# Fitting a minibinder to 1,4-dihydroxy-2-naphthoyl-CoA hydrolase

A tryptophan projects from a loop at one end of this binding site, close to a patch of valine, proline and isoleucine and to a strand whose edge is free to pair with another. The target is 1,4-dihydroxy-2-naphthoyl-CoA hydrolase from Ignavibacteriota, and the binder is a small protein of 64 residues. All structures and outcomes here are computed by a structural model, so they are plausible predictions that no experiment has checked.

Target sequence: MFTIKRKINFFDCDPAGIIFYSRIFEFCHSAYEEMISSFQIKENYWKNYDYVVPIIHSESEYVKPIKYGDEITINVQVSQLRDSSFELTYTIKKEKVLCSHAKTVHVFVDKKSWKKKEMYKDLKDGLKKHVI

Starting binder sequence: MATFSSKDFPDLYEDLNKAFKALAEKDGSQNEVNRAFIKAVDEIADKAGPPGGKRVKIVVDFKL

Predicted starting complex, target first:
């Protein structure tokens, strides 16, 4: 399980002090970026000439509001690990209370052929550390 | 629980289609696709109303 903590800032919120739903999803993506960084992949995962790893599906569930000044914990887990794709789940908690849950599906695609291909070992090994 | 899906918002699906087409044609990046997903979540969320008393589920899909 990969874990990040964040404090909710003025600019994350609407005028009533409640976080924008899109900010929650952006925090999930930032946690994904930090998790990938921890794998120390040799090439630039986000920009290289060999492959891309786009999101093709997302689900977001908003259960309880998150407000200005709150501290949240974002947990990332790998709920499915396949040869050419993986599924991430995100839980967002305030003081151990579940506020939001998200899920993303990612596909490993060869840039040249525009076809799925098997993920390289360094990415697979990194993801395996966070499998449910 | 109220559920909202990008399949019910043709303009948002077209934004995703443009981003994926650009990526496939090597004119774009996965960052543009991920931003299109975030934008779709944001715009659907605005139609869902403020967070709080009701559970809301937002689904964004693109078929390669």
């Amino acid at each position: 399980m990969f874990t990040i903590k964040r404090k909710i800032n003025f600019f994350d919120c609407d005028p009533a002090g409640i976080i924008f739903y899109s900010r929650i999803f952006e925090f999930c993506h930032s946690a994904y970026e930090e998790m990938i960084s921890s794998f120390q992949i040799k090439e630039n995962y986000w920009k290289n000439y060999d492959y891309v790893v786009p999101i093709i599906h997302s689900e977001s569930e908003y259960v309880k509001p998150i407000k200005y000044g709150d501290e949240i914990t974002i947990n990332v887990q790998v709920s499915q690990l396949r040869d050419s794709s993986f599924e991430l789940t995100y839980t967002i908690k305030k003081e151990k209370v579940l506020c939001s849950h998200a899920k993303t599906v990612h596909v490993f695609v060869d840039k040249k052929s525009w076809k799925k291909k098997e993920m390289y070992k360094d990415l697979k090994d990194g993801l395996k550390k966070h499998v449910i | 629980m109220a559920t909202f899906s990008s399949k019910d918002f043709p303009d948002l699906y077209e934004d995703l289609n443009k981003a994926f087409k650009a990526l496939a044609e090597k004119d774009g990046s996965q960052n543009e696709v991920n931003r299109a997903f975030i934008k779709a979540v944001d715009e659907i969320a605005d139609k869902a109303g403020p967070p709080g008393g009701k559970r809301v589920k937002i689904v964004v899909d693109f078929k390669l």

That tryptophan is target W114, which meets the binder's first helix. The binder's second helix runs from target W46 across to F25 and Y21, while its second strand pairs with the target's strand from I56 to Y62. Each candidate below carries one binder mutation and is compared with the baseline, the best design up to that point.

## 1. V33W

Binder V33, in the second helix, only grazes target P54 and I55. Replacing it with tryptophan leaves predicted binding about the same, and the baseline stands.

The tryptophan rests against P54 and forms a hydrogen bond to the backbone of I55. Elsewhere, binder F20 trades target I56 for W114, and binder V56 meets target Y62. There is evidently room for a large ring, but the new contacts bring no net gain.

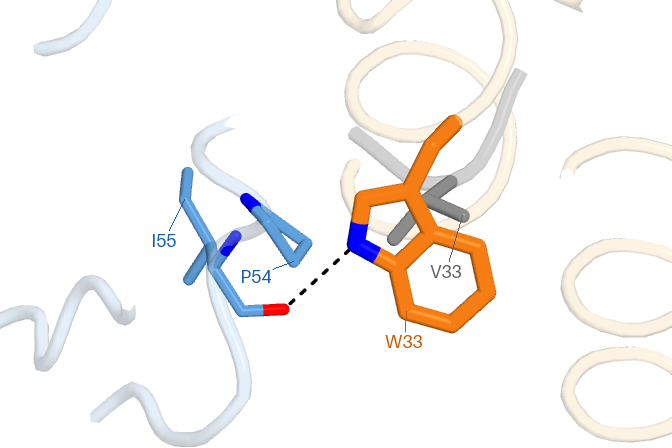
V33W beside target P54 and I55, with the old side chain in gray, the new one in orange and the target's residues in blue. Each close-up shows one of several predicted models, with close polar atoms joined by dashes; the discussion ignores those that don't recur across predictions.

## 2. L23V

Binder L23, in the first helix, lies against target V52, P54 and W114. The calculation is indifferent to shortening it to valine, and the mutation is not kept.

Valine makes no lasting contact with the target, and binder F20 leaves target I56. Meanwhile, binder Q30 gains a backbone hydrogen bond with target W46, and binder A48 and V56 reach target Y21 and Y62, respectively. These gains may offset the losses, or the leucine may contribute less than its position suggests.

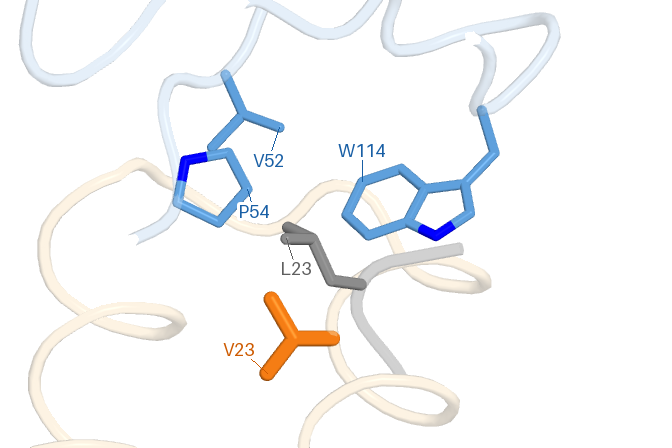
L23V with target V52, P54 and W114.

## 3. I58R

Binder I58, in the second strand, pairs its backbone with target S60 and sets its side chain against Y62. Arginine here is predicted to impair binding severely, so isoleucine stays.

The model finds no reliable placement for this candidate, leaving no contacts to interpret. A likely cause is that a long, charged side chain cannot be accommodated where a compact hydrocarbon meets an aromatic ring.

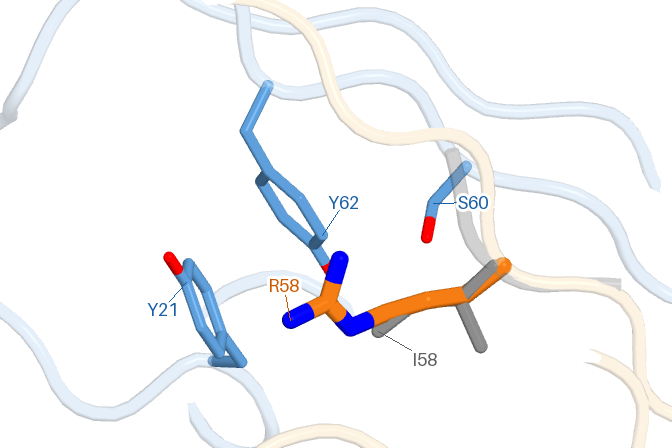
I58R with target Y21, S60 and Y62.

## 4. A24G

The methyl group of binder A24, in the first helix, touches target W114. Its removal by mutation to glycine is disfavored by the calculation, and the baseline is unchanged.

Glycine hardly reaches W114, and binder Q30 loses its hydrogen bond to the backbone of target V53. The penalty probably reflects both the lost nonpolar contact and glycine's tendency to loosen a helix.

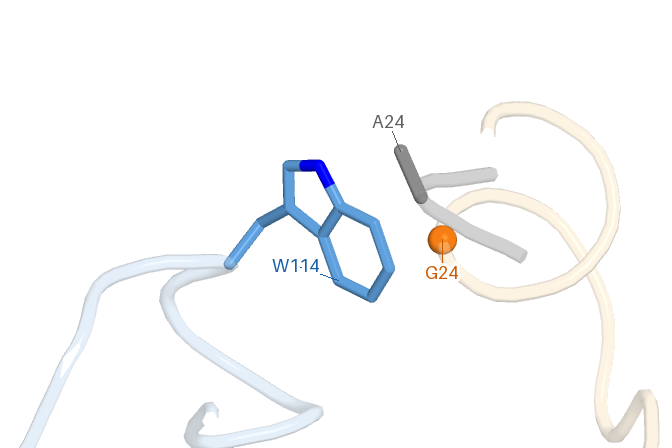
A24G next to target W114.

## 5. F62L

Binder F62, near the end of the second strand, forms a backbone hydrogen bond with target I56. Changing it to leucine is predicted to impair binding, and the candidate is dropped.

Leucine keeps that bond and adds a side-chain contact with I56, but binder L64 moves from I56 to target K116. The aromatic ring may help hold the end of the binder in position, although the contacts do not establish this.

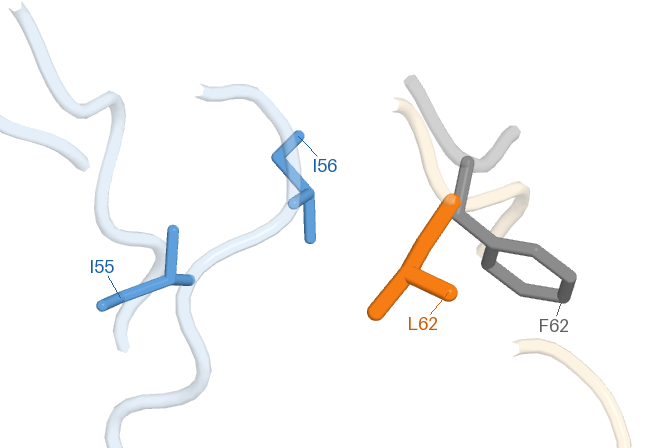
F62L with target I55 and I56.

## 6. N31M

Binder N31, near the start of the second helix, brushes target W46. With methionine in its place, predicted binding is essentially unchanged, and asparagine remains.

Methionine does settle against W46, as suits a flexible, nonpolar side chain beside an indole ring. The benefit may simply be too small to register.

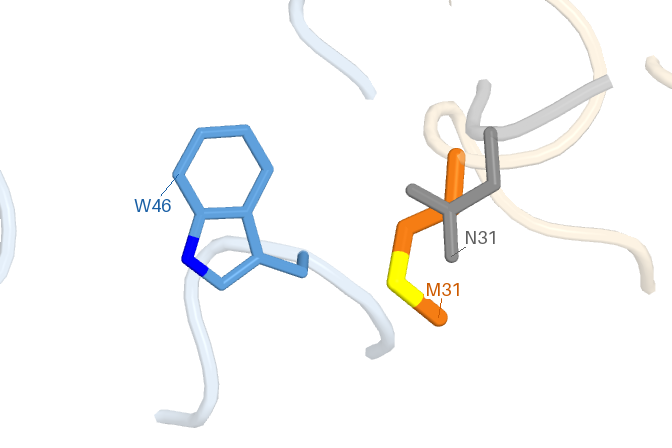
N31M beside target W46.

## 7. I58V

This candidate puts valine in place of binder I58, the strand residue that pairs with target S60 and touches Y62. The calculation neither favors nor disfavors it, so the baseline keeps isoleucine.

Valine preserves both interactions, and nearby binder V56 also comes against Y62. Valine and isoleucine are both nonpolar and branched at the beta carbon, a shape that suits strands. That character appears to matter more than the extra carbon.

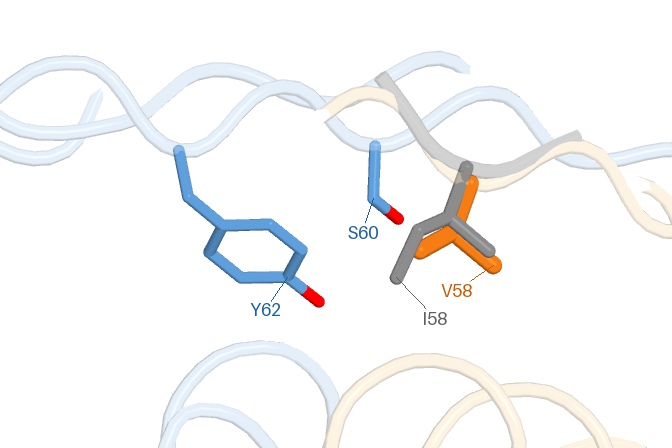
I58V with target S60 and Y62.

## 8. L64Y

The binder's last residue, L64, leans on target I56. Tyrosine at this position is disfavored by the calculation and is not adopted.

The ring still contacts I56 and also reaches target V107, so the contacts alone do not explain the result. Perhaps a rigid ring with a polar tip fits this nonpolar surface less well than leucine does.

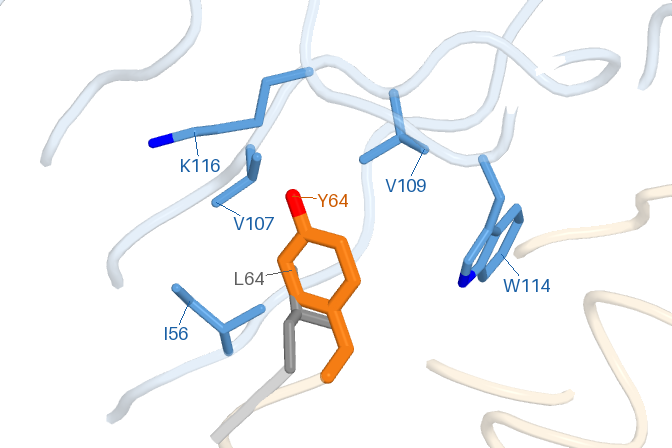
L64Y among target I56, V107, V109, W114 and K116.

## 9. L64A

The same leucine, with its contact to target I56, is now mutated to alanine. This is predicted to impair binding, and L64 is retained.

Alanine has no persistent contact with the target. Taken with the tyrosine result, this suggests a preference for a medium-sized aliphatic side chain, long enough to reach the surface and able to conform to it.

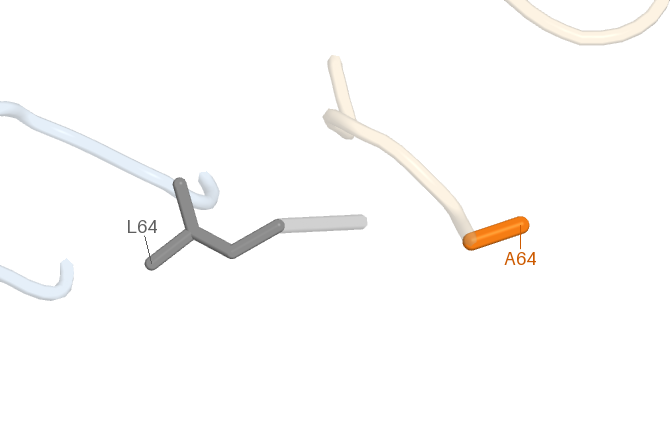
L64A, with the old binder laid onto the new pose and no target residue close enough to be drawn.

## 10. V60H

Binder V60 sits within the paired strand, where its backbone bonds to target S58. The calculation disfavors histidine here, and the baseline holds.

The backbone bond survives, so no lost contact accounts for the outcome. Histidine is bulkier, more polar and less inclined to form strands than valine, and may support the binder's own structure less well.

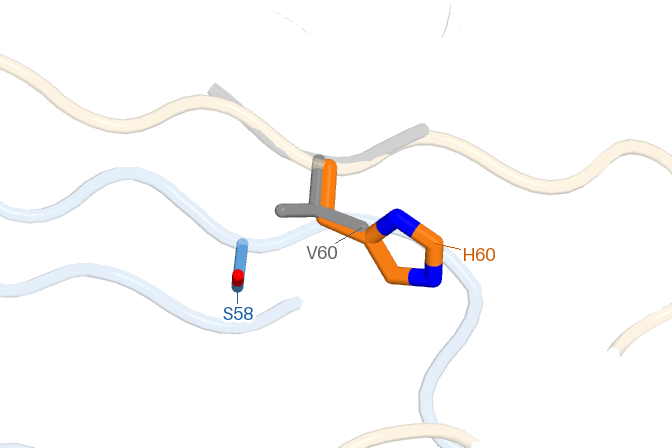
V60H opposite target S58.

## 11. K26E

Binder K26, at the end of the first helix, lies at the fringe of target K111 and K112. Reversing its charge with glutamate is predicted to impair binding, so lysine stays.

Glutamate touches target Y49, its backbone forms a hydrogen bond to K111, and binder V56 gains contact with target Y62. These additions do not explain the decline. An acid near lysines might be expected to help, but no salt bridge appears.

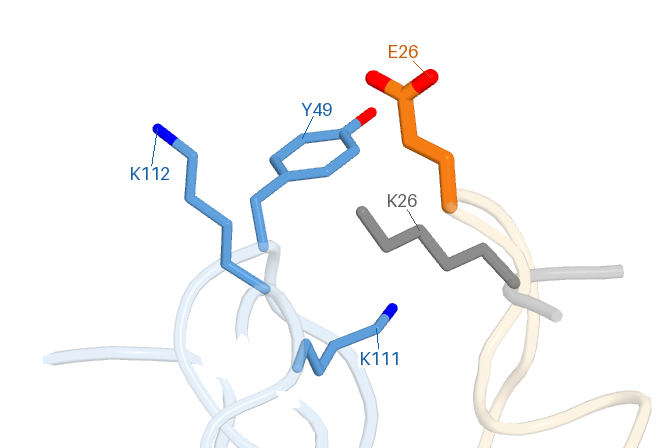
K26E with target Y49, K111 and K112.

## 12. Q30E

Binder Q30, at the start of the second helix, nestles against target W46 and V53 and forms hydrogen bonds to the backbone of Y45 and V53. Glutamate, similar in shape but charged, is disfavored by the calculation and is discarded.

It retains the contacts with W46 and V53, including the bond to V53, but loses the bond to Y45. A negative charge is probably costly in this sheltered spot among nonpolar side chains and backbone carbonyls.

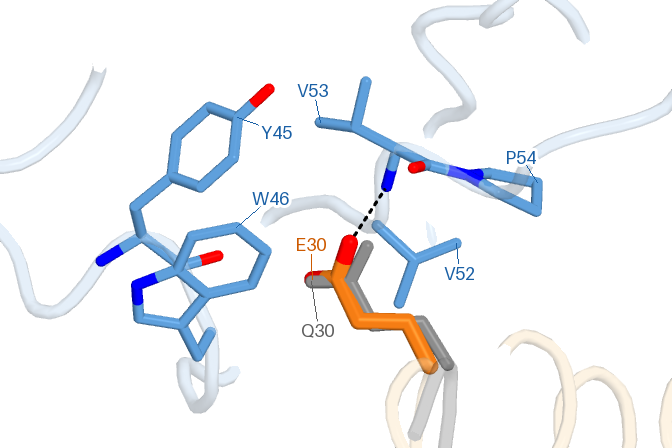
Q30E with target Y45, W46, V52, V53 and P54.

## 13. Q30T

Threonine now replaces the same glutamine, which bridges the backbone of target Y45 and V53 beside W46. The mutation is predicted to improve binding, and this candidate becomes the baseline.

T30 still touches W46 and V53 and bonds to the V53 backbone. Like glutamate, it gives up Y45, so that bond is evidently dispensable. Binder T30 and N31 now both form backbone hydrogen bonds with W46, N31 rests against that residue, and the backbone of binder D27 bonds to target K111.

In exchange, binder F20 leaves target I56, and L23 leaves V52 and W114. The likely explanation is that a short, neutral side chain lets the start of the helix approach the target's loop closely enough for the backbones to meet.

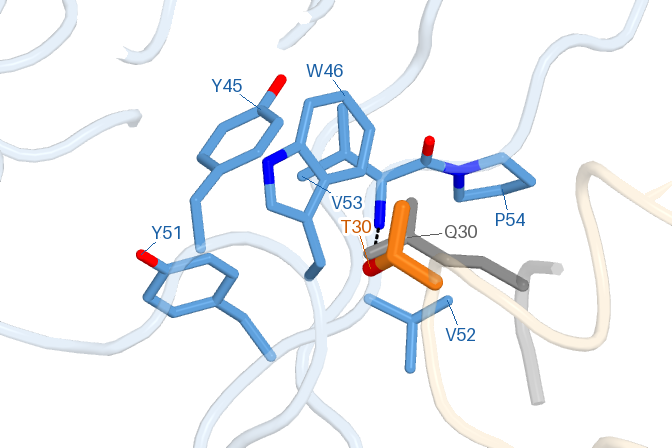
Q30T with target Y45, W46, Y51, V52, V53 and P54.

## 14. D61L

Binder D61, in the second strand, forms a hydrogen bond to target H57. Leucine makes no appreciable difference to predicted binding, and the baseline remains the Q30T design.

A nonpolar contact with H57 replaces the hydrogen bond. Binder D27 and S29 gain contacts with target K111, while binder F37 and I38 lose target F25, and I38 also loses E26. The histidine seems to accept either kind of neighbor.

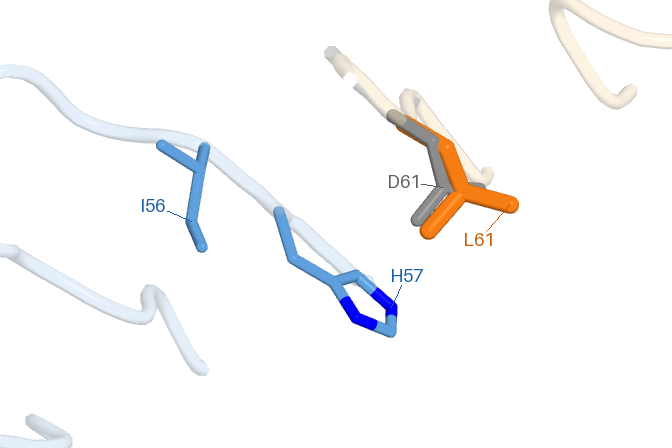
D61L with target I56 and H57.

## 15. I58Q

In the current baseline, binder I58 touches both target Y21 and Y62 while pairing with S60. Glutamine is strongly disfavored by the calculation, and isoleucine stays.

The backbone pairing persists, but a hydrogen bond to Y62 replaces the close fit against the tyrosines, and binder V59 loses target E59. New contacts from binder G28 to target K111 and from binder A45 to target Y21 do not compensate. Together, arginine, valine and glutamine suggest that this position needs a nonpolar side chain, even when a polar one finds a partner.

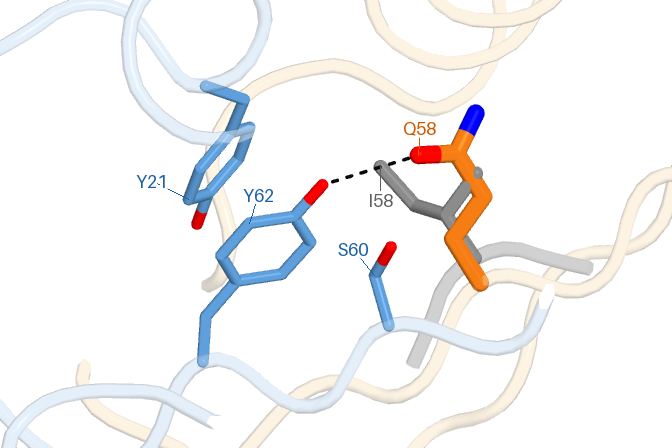
I58Q with target Y21, S60 and Y62.

## 16. G52T

Binder G52, in the loop leading to the second strand, makes only glancing contact with target Y21. Threonine here is favored by the calculation and joins Q30T in the baseline.

Its contact with Y21 is just as marginal, and the new interaction is a distant one, between binder V33 and target V52. Direct contacts therefore explain little. Threonine may restrict the flexible loop to shapes that suit the complex.

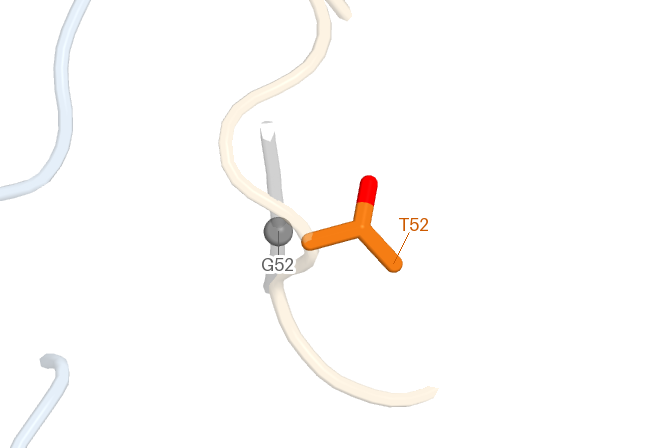
G52T, with no target residue close enough to be drawn.

## 17. G28A

Binder G28, in the loop between the helices, skims target V52 and K111. Alanine is predicted to improve binding, and the mutation is carried forward.

The contacts are unchanged and offer no explanation. Alanine has less backbone freedom than glycine, so it may steady the turn that presents binder T30 and N31 to target W46.

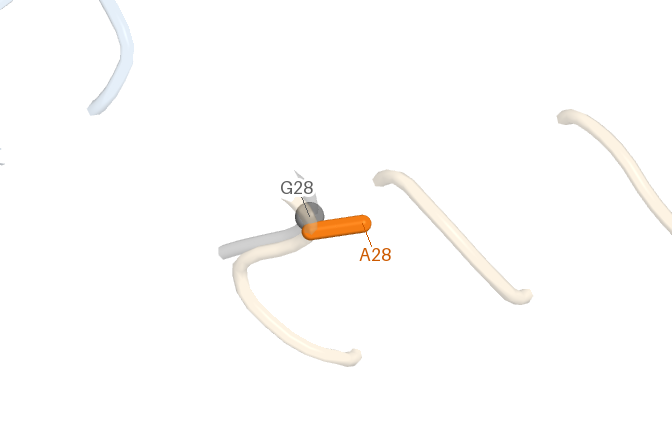
G28A, shown without target residues because none lies close enough.

## 18. R55P

Binder R55, just before the second strand, forms a salt bridge with target E61 and lies against V63. Predicted binding with proline is about level with the baseline, so arginine is kept.

Proline maintains the V63 contact, but the salt bridge disappears and binder V56 loses its side-chain contact with target Y62. The salt bridge may be worth little because water competes for it, or proline's rigidity may make up the loss.

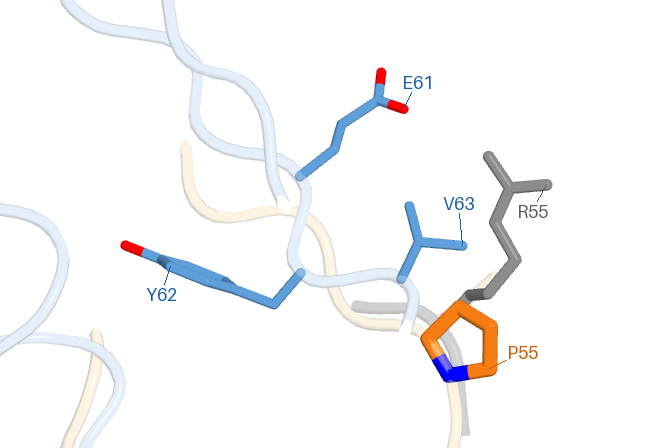
R55P with target E61, Y62 and V63.

## What this target wants from a binder

The best design combines Q30T, G52T and G28A. The calculation favors it over the starting design by a large margin and models its interface with confidence.

Final binder sequence: MATFSSKDFPDLYEDLNKAFKALAEKDASTNEVNRAFIKAVDEIADKAGPPTGKRVKIVVDFKL

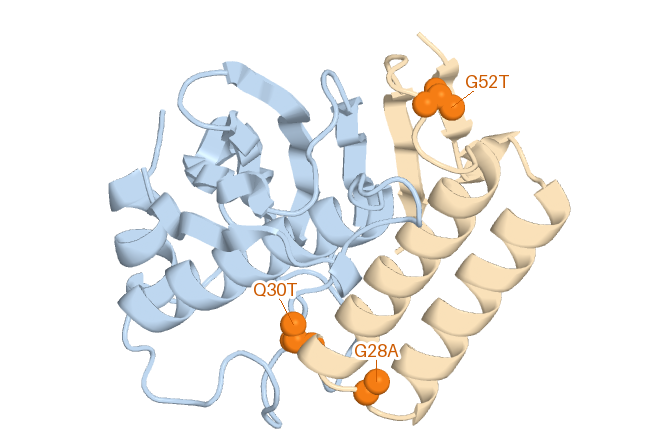
The whole final complex, with the target in pale blue, the binder in pale orange and the side chains that differ from the start as orange spheres.

The predictions favor a binder strand whose backbone, at positions 56, 58, 60 and 62, pairs with target Y62, S60, S58 and I56. Position 58 is the most sensitive of those tested, calling for isoleucine or valine against the target's tyrosines. Valine is preferred to histidine at 60, and phenylalanine to leucine at 62. At 64, leucine outdoes both a smaller and a larger residue, and in the final model it meets target I56, V107, V109, W114 and K116.

At the start of the second helix, the predictions favor a short, neutral threonine at 30, with backbone bonds to target W46. Binder F20 and A24 cover target W114, while F37, I38 and V41 gather around target F25, although of these only A24 was tested. In the loops, alanine at 28 and threonine at 52 are preferred to glycine, possibly because they limit flexibility.

The changes to avoid, according to the calculation, are polar or charged residues at 58, glutamate at 26 or 30, and glycine at 24. Positions 23, 31, 33, 55 and 61 tolerate the substitutions tried, and extra contacts there bring no predicted gain.